The target was an integron-associated effector binding protein domain-containing protein.

Target sequence: MNLLKNILLAPILKQGYKKNLVSGPEVINLEKKSCIGYSITTSLKGNRKKEEIPPFFHDIYDNNKLNSLWGQNEQNMYCIFDMHPNSQDFDYYIATDKKAKHHSLKYAEITLPKGKYVKVELMKKNHSAVSKIMMYLRAIWLEANGYKAANSPAFILYDKRFHSNYKQHGCIDGNYPGEPIASFFIPLEDEKTISA

Starting binder sequence: SLAARLTTEQKERILTTALALVSDYMENDDVDEIDDAMFDIIDEYVDAAGASEEEVNALYSQAPAGDPAEVVLEVILQILEELEKELQ

Modelled complex:
């Protein structure tokens, strides 16, 4: 029996999880998502992402750089983390659903695979809320429920709820009463491997 | 394992510090200094083990893609598990 994980860490992780969760976890099936938008390459090394992601996010979001890619009534913004193999480097995407009309080479593209995902709905209170939820899910909940995380990218979805709240309040962080403003998705390994 | 390369004193110090950081992270809304300290304790661990660049990269590559702070926490949890095994 793993004393550290089951006795010491699990209660601590669960407390942080419960404090930040609005709804879920829910296992769902998603179709393949072709995404288009903007990306940077940054790193965990020297905590470089702390200096590079916030200015990138503000450049894309505050300058309305996704507006030319959005459809009429769908303003999905995917924040996607794609780790490089055997590296501390990763690509960070701020993207939306790719449409047939999108045909410029100036954009970055990434595909989110079809498959099972665990989804949670959260109020993004601060930068750490997602991390606290994900730590409990990955370390405790997935195994307890017979799931294993896949190696494909996890992502955060911000939709009209987030955009409306940001427009009204002028910030990403804060206590937002009411409906959840973000969804987080962890890809799951397929229990049954049929195509090889 | 990297943990096996550390002295007992190093294992105990790093284990104690990392546990406190995880607890503080989960209990506090403002985590900037805790996040920085988590990178510092990971660096102490890999330096004490004499880890190669490839071994350090593998440690971070095992963490699933997600929010960057979550990746650091996942690395901390892996270190804690390996240290517990070595001290038992």

All structures and outcomes described here were computed from predicted complexes, and none was measured.

## Mutant 1: D29L+L73A

Modeling suggested that D29L+L73A greatly loosened binding relative to the starting design, which remained the current lead. In the binder, loop residue D29 had formed a salt bridge with target K19, and L73 in helix 4 had rested against target M135. The replacements removed a negative charge and shortened a hydrophobic side chain. The mutant could not be placed reliably on the target, so its contacts were unknown.

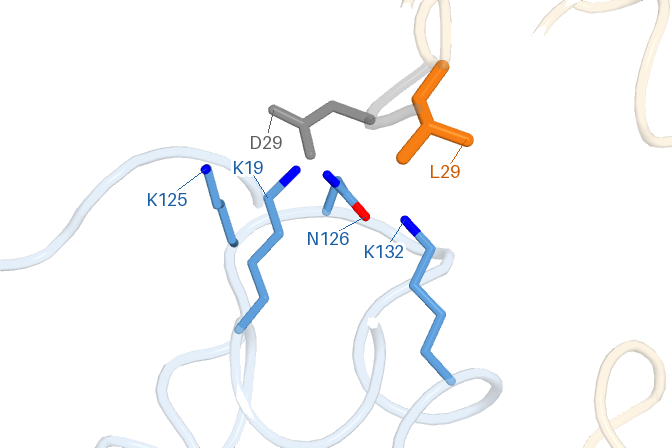
D29L laid onto the earlier design's pose, with the old side chain in gray, the new one in orange and target K19, K125, N126 and K132 in blue. The close-ups each come from a single predicted structure, whose polar contacts are dashed; some don't hold up in repeat predictions, and the text doesn't count them.

## Mutant 2: F39Y

After F39Y, the predicted affinity was lower, and the replacement was not kept. F39, in binder helix 2, had lain against target loop residues L44 and N47. Tyrosine packed against target L44 and K49 and hydrogen-bonded to K49 and the L44 backbone. However, binder D35 lost its hydrogen bond to target N47 and its salt bridge with K49, which may have cost more than the added hydroxyl returned.

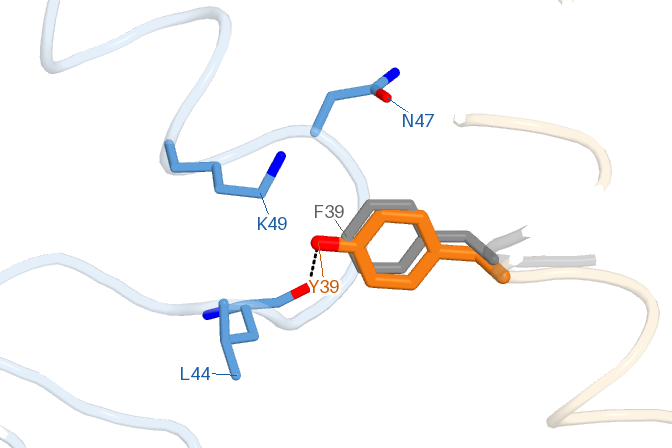
F39Y beside target L44, N47 and K49.

## Mutant 3: D29H+E81R

D29H+E81R was predicted to bind far more loosely than the current lead and was discarded. Histidine could not supply the negative charge that binder D29 had offered target K19. E81, in binder helix 4, had only grazed target L4 and K5, although an arginine there might be repelled by the lysine. No dependable pose emerged, and the two effects could not be separated.

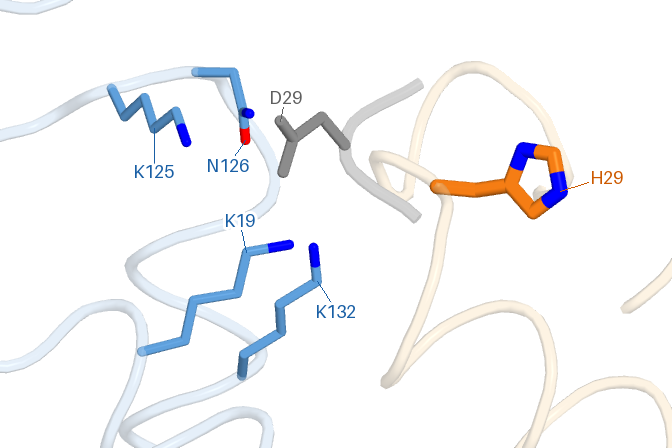
D29H laid onto the earlier design's pose, near target K19, K125, N126 and K132.

## Mutant 4: D29A

Owing to D29A, the modeled complex weakened sharply, and the current lead was retained. Alanine removed the carboxylate that had paired with target K19, and the binder's position became uncertain. Because this single replacement added no bulk, crowding was an unlikely cause. Loss of the salt bridge, perhaps together with a change in loop shape, was the simpler explanation.

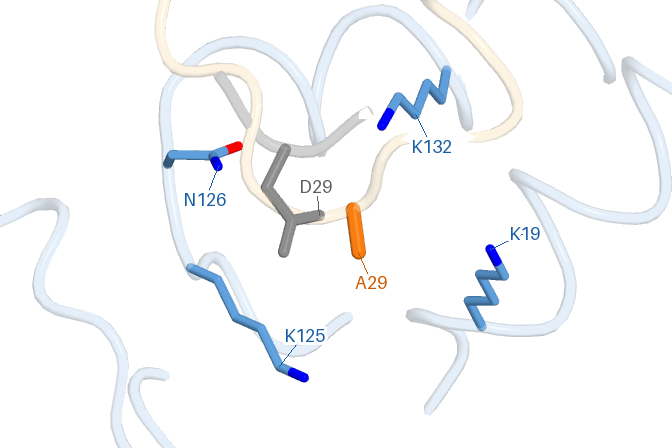
D29A with target K19, K125, N126 and K132.

## Mutant 5: D29F+Y60I

For the binder carrying D29F+Y60I, predicted association was strongly disfavored relative to the current lead, and neither replacement was kept. An uncharged ring replaced the partner of target K19, while binder helix 3 lost the tyrosine that had leaned on target L44 and Q88. The mutant had no well-defined binding mode. Losing D29 could have sufficed, so the effect of Y60I remained unresolved.

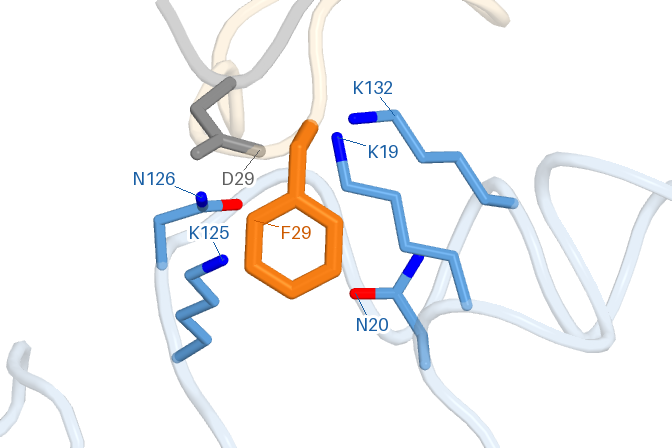
D29F laid onto the earlier design's pose, among target K19, N20, K125, N126 and K132.

## Mutant 6: M26F+L77K

For the M26F+L77K mutant, the computed strength of binding shrank greatly, leaving the current lead in place. M26, in binder helix 1, had nestled among target I12, L13, G16, K132 and M135, and L77 in helix 4 had touched target L9 and M135. A rigid ring may have fitted poorly where flexible methionine had sat, and lysine brought charge to a hydrophobic contact. Without a trustworthy pose, neither explanation could be checked.

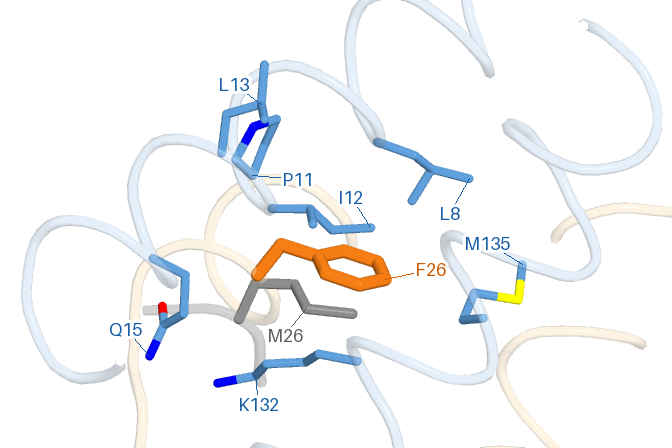
M26F with nearby target residues, including I12, L13, K132 and M135.

## Mutant 7: D29L

Modeling suggested that D29L alone loosened binding, and it was not carried forward. Leucine resembles aspartate in shape but cannot form a salt bridge with target K19, and the binder's placement was again uncertain. The decline was smaller than for D29L+L73A, which hinted that shortening binder L73 had carried a cost of its own.

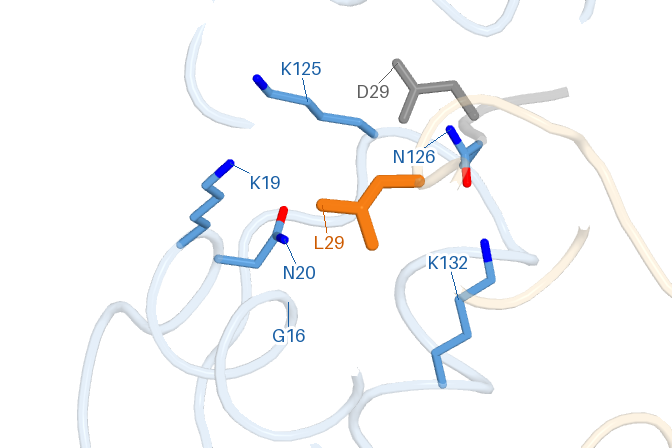
D29L with nearby target residues, including G16, K19, N20 and K132.

## Mutant 8: L77M

After L77M, the expected affinity was lower, so leucine was retained. In binder helix 4, L77 had touched both L9 and M135 of the target, whereas methionine kept only L9. A new contact between binder L80 and target L4 apparently did not compensate. The branched leucine may have been better shaped to fill the space between the two target helices.

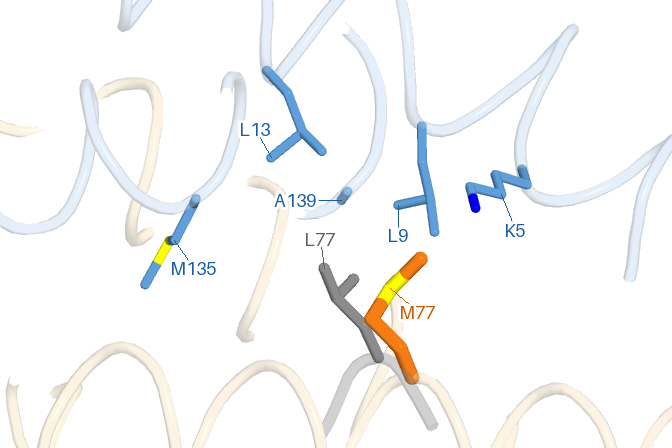
L77M among target K5, L9, L13, M135 and A139.

## Mutant 9: A65M

A65M was predicted to bind about as tightly as the current lead and was not adopted. The backbone of this binder loop residue hydrogen-bonded to target R138 both before and after the replacement, and methionine additionally reached target D82 and M83. The position thus appeared to have room for a larger side chain, although the contacts did not explain why the extra packing brought no gain.

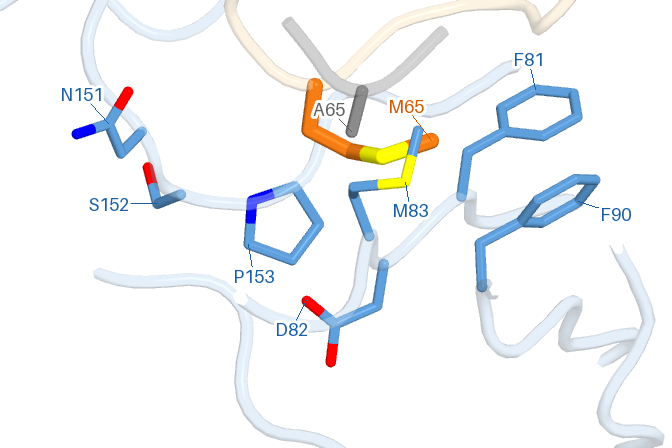
A65M with nearby target residues, including F81, D82, M83 and F90.

## Mutant 10: M26F+L73I

Owing to M26F+L73I, the predicted complex weakened greatly, and the pair was set aside. Phenylalanine again replaced the binder methionine lodged against target I12, L13 and their neighbors. Isoleucine, which branches closer to the backbone, replaced the leucine that had met target M135. No reliable pose was obtained. Two large declines involving M26F cast suspicion on the ring, but it was never tested alone.

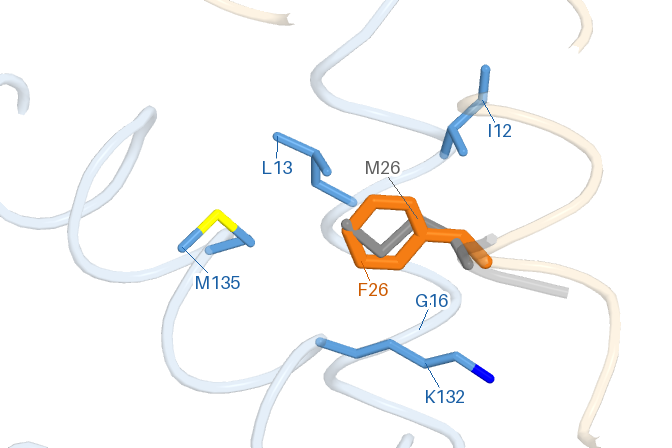
M26F among target I12, L13, G16, K132 and M135.

## Mutant 11: F39L

For the binder carrying F39L, computed association was strongly disfavored, and the current lead stood. Leucine preserved the hydrophobic character of this helix 2 position but removed the flat ring that had covered target L44 and N47. The binder could no longer be positioned with confidence, suggesting that this target loop called for the reach or broad face of an aromatic side chain.

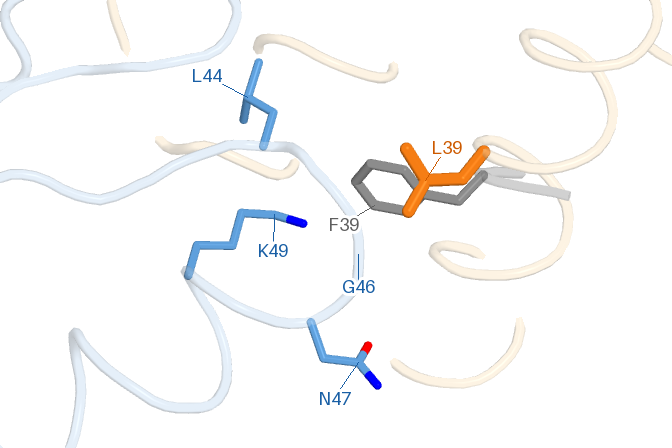
F39L beside target L44, G46, N47 and K49.

## Mutant 12: E12I

For the E12I mutant, the predicted strength of binding grew greatly, and it became the current lead. Position 12, in binder helix 1, made no persistent target contact as either glutamate or isoleucine. Instead, the pose shifted: binder L19 gained packing against target I12, and binder V22 and Y25 against target M135. Binder Y25 and V31 lost contact with target S131 and S128, respectively, and binder D35 lost its salt bridge with target K49.

The benefit was therefore probably indirect. Exchanging a charged side chain for a hydrophobic one may have altered how helix 1 settled and improved its nonpolar packing on the target, although the contacts did not reveal how the shift arose.

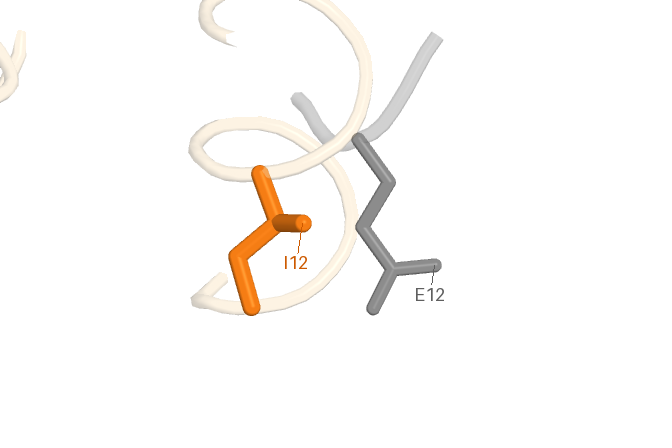
E12I in the binder, with no target residue close enough to be drawn.

## Mutant 13: F39Y+A65L

The modeled complex suggested that F39Y+A65L tightened binding, and both replacements joined E12I in the current lead. In the binder loop, A65 had only brushed the target, whereas leucine settled against a hydrophobic patch formed by target strand residues F81 and F184 and helix residues V130 and M134. Binder Y39 kept the ring's packing against target L44 and N47 and added hydrogen bonds to N47 and the L44 backbone. Elsewhere, binder Y25 regained target S131 and binder P68 met target L44, while binder E70 lost its contacts with target S131 and M135.

F39Y alone had been unfavorable in the starting design. Leucine may have supplied the gain, or the shifted pose may have suited tyrosine better, but no mutant distinguished these possibilities.

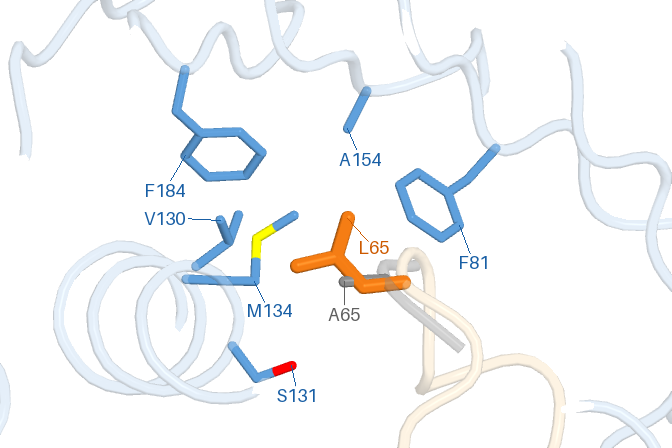
A65L among target F81, V130, S131, M134, A154 and F184.

## Mutant 14: N57G+L87Y

After N57G+L87Y, the predicted affinity was about the same, and the current lead was kept. N57, in binder helix 3, had touched target N86 and S87 and hydrogen-bonded to Q88. Glycine instead made a hydrogen bond between its backbone and that of S87. In binder helix 4, tyrosine gave up the contact that L87 had made with target L4. Binder D35, P68 and L77 also lost contacts with target N47, L44 and L9, respectively. The contacts did not explain why these losses cost so little.

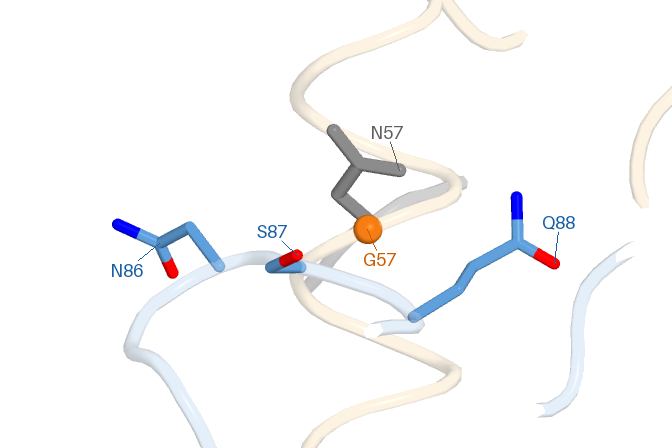
N57G beside target N86, S87 and Q88.

## Mutant 15: S23L+D67E

S23L+D67E was predicted to bind on a par with the current lead and was not adopted. Leucine in binder helix 1 lay against target I12, as serine had. At binder loop position 67, the longer glutamate formed a salt bridge with target K49 but lost aspartate's hydrogen bond to target S131. Binder Y25 switched from packing against S131 to hydrogen-bonding with it, binder L65 gained contact with the same serine, and binder D35 lost its bond to target N47. These exchanges may have roughly canceled.

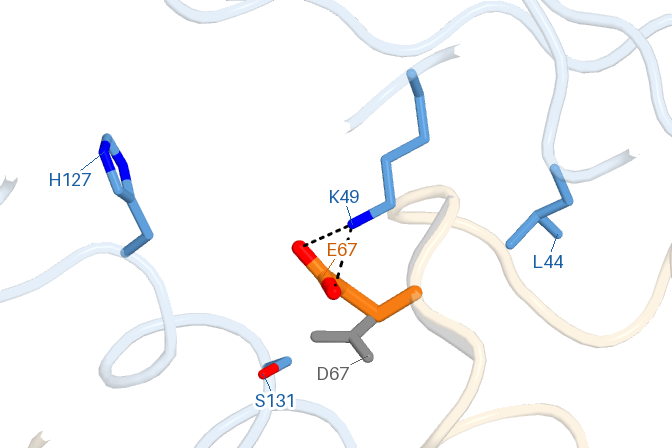
D67E with target L44, K49, H127 and S131.

## The final design and the target's preferences

The best design overall carried E12I+F39Y+A65L. Its interface was modeled with confidence, and it was predicted to bind far better than the starting design.

Final binder sequence: SLAARLTTEQKIRILTTALALVSDYMENDDVDEIDDAMYDIIDEYVDAAGASEEEVNALYSQAPLGDPAEVVLEVILQILEELEKELQ

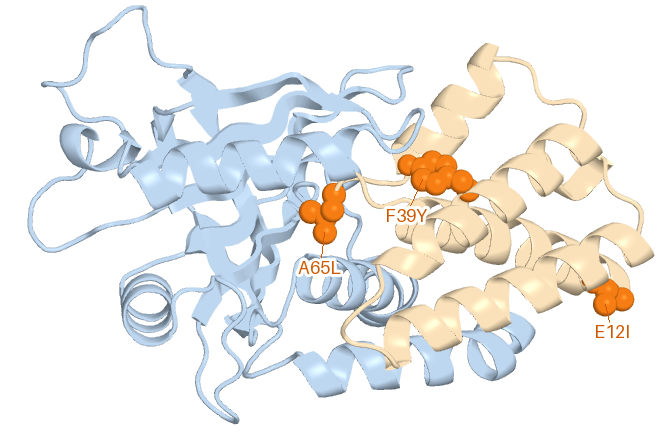
The whole final complex, with the target in pale blue, the binder in pale orange and the side chains that differ from the start as orange spheres.

The predictions favored a binder that covered the target's helical surface around L9, I12, L13 and M135 with hydrophobic side chains, including binder V22, Y25, M26, L73 and L77. They also favored aspartate at binder position 29, opposite target K19, and an aromatic ring at position 39, against target L44 and N47. Isoleucine at binder position 12 was preferred despite lying outside the interface. With it present, Y39 and L65 were favored as a pair, offering hydrogen bonds to the target loop and aliphatic packing against target F81, V130, M134 and F184.

The predictions argued against removing the charge at binder position 29, replacing the ring at 39 with leucine, or exchanging L77 for methionine. Less certainly, they disfavored M26F, L77K and changes to L73, all tested only in pairs. Binder positions 23, 57, 67 and 87 appeared to tolerate the replacements tried, without benefiting from them.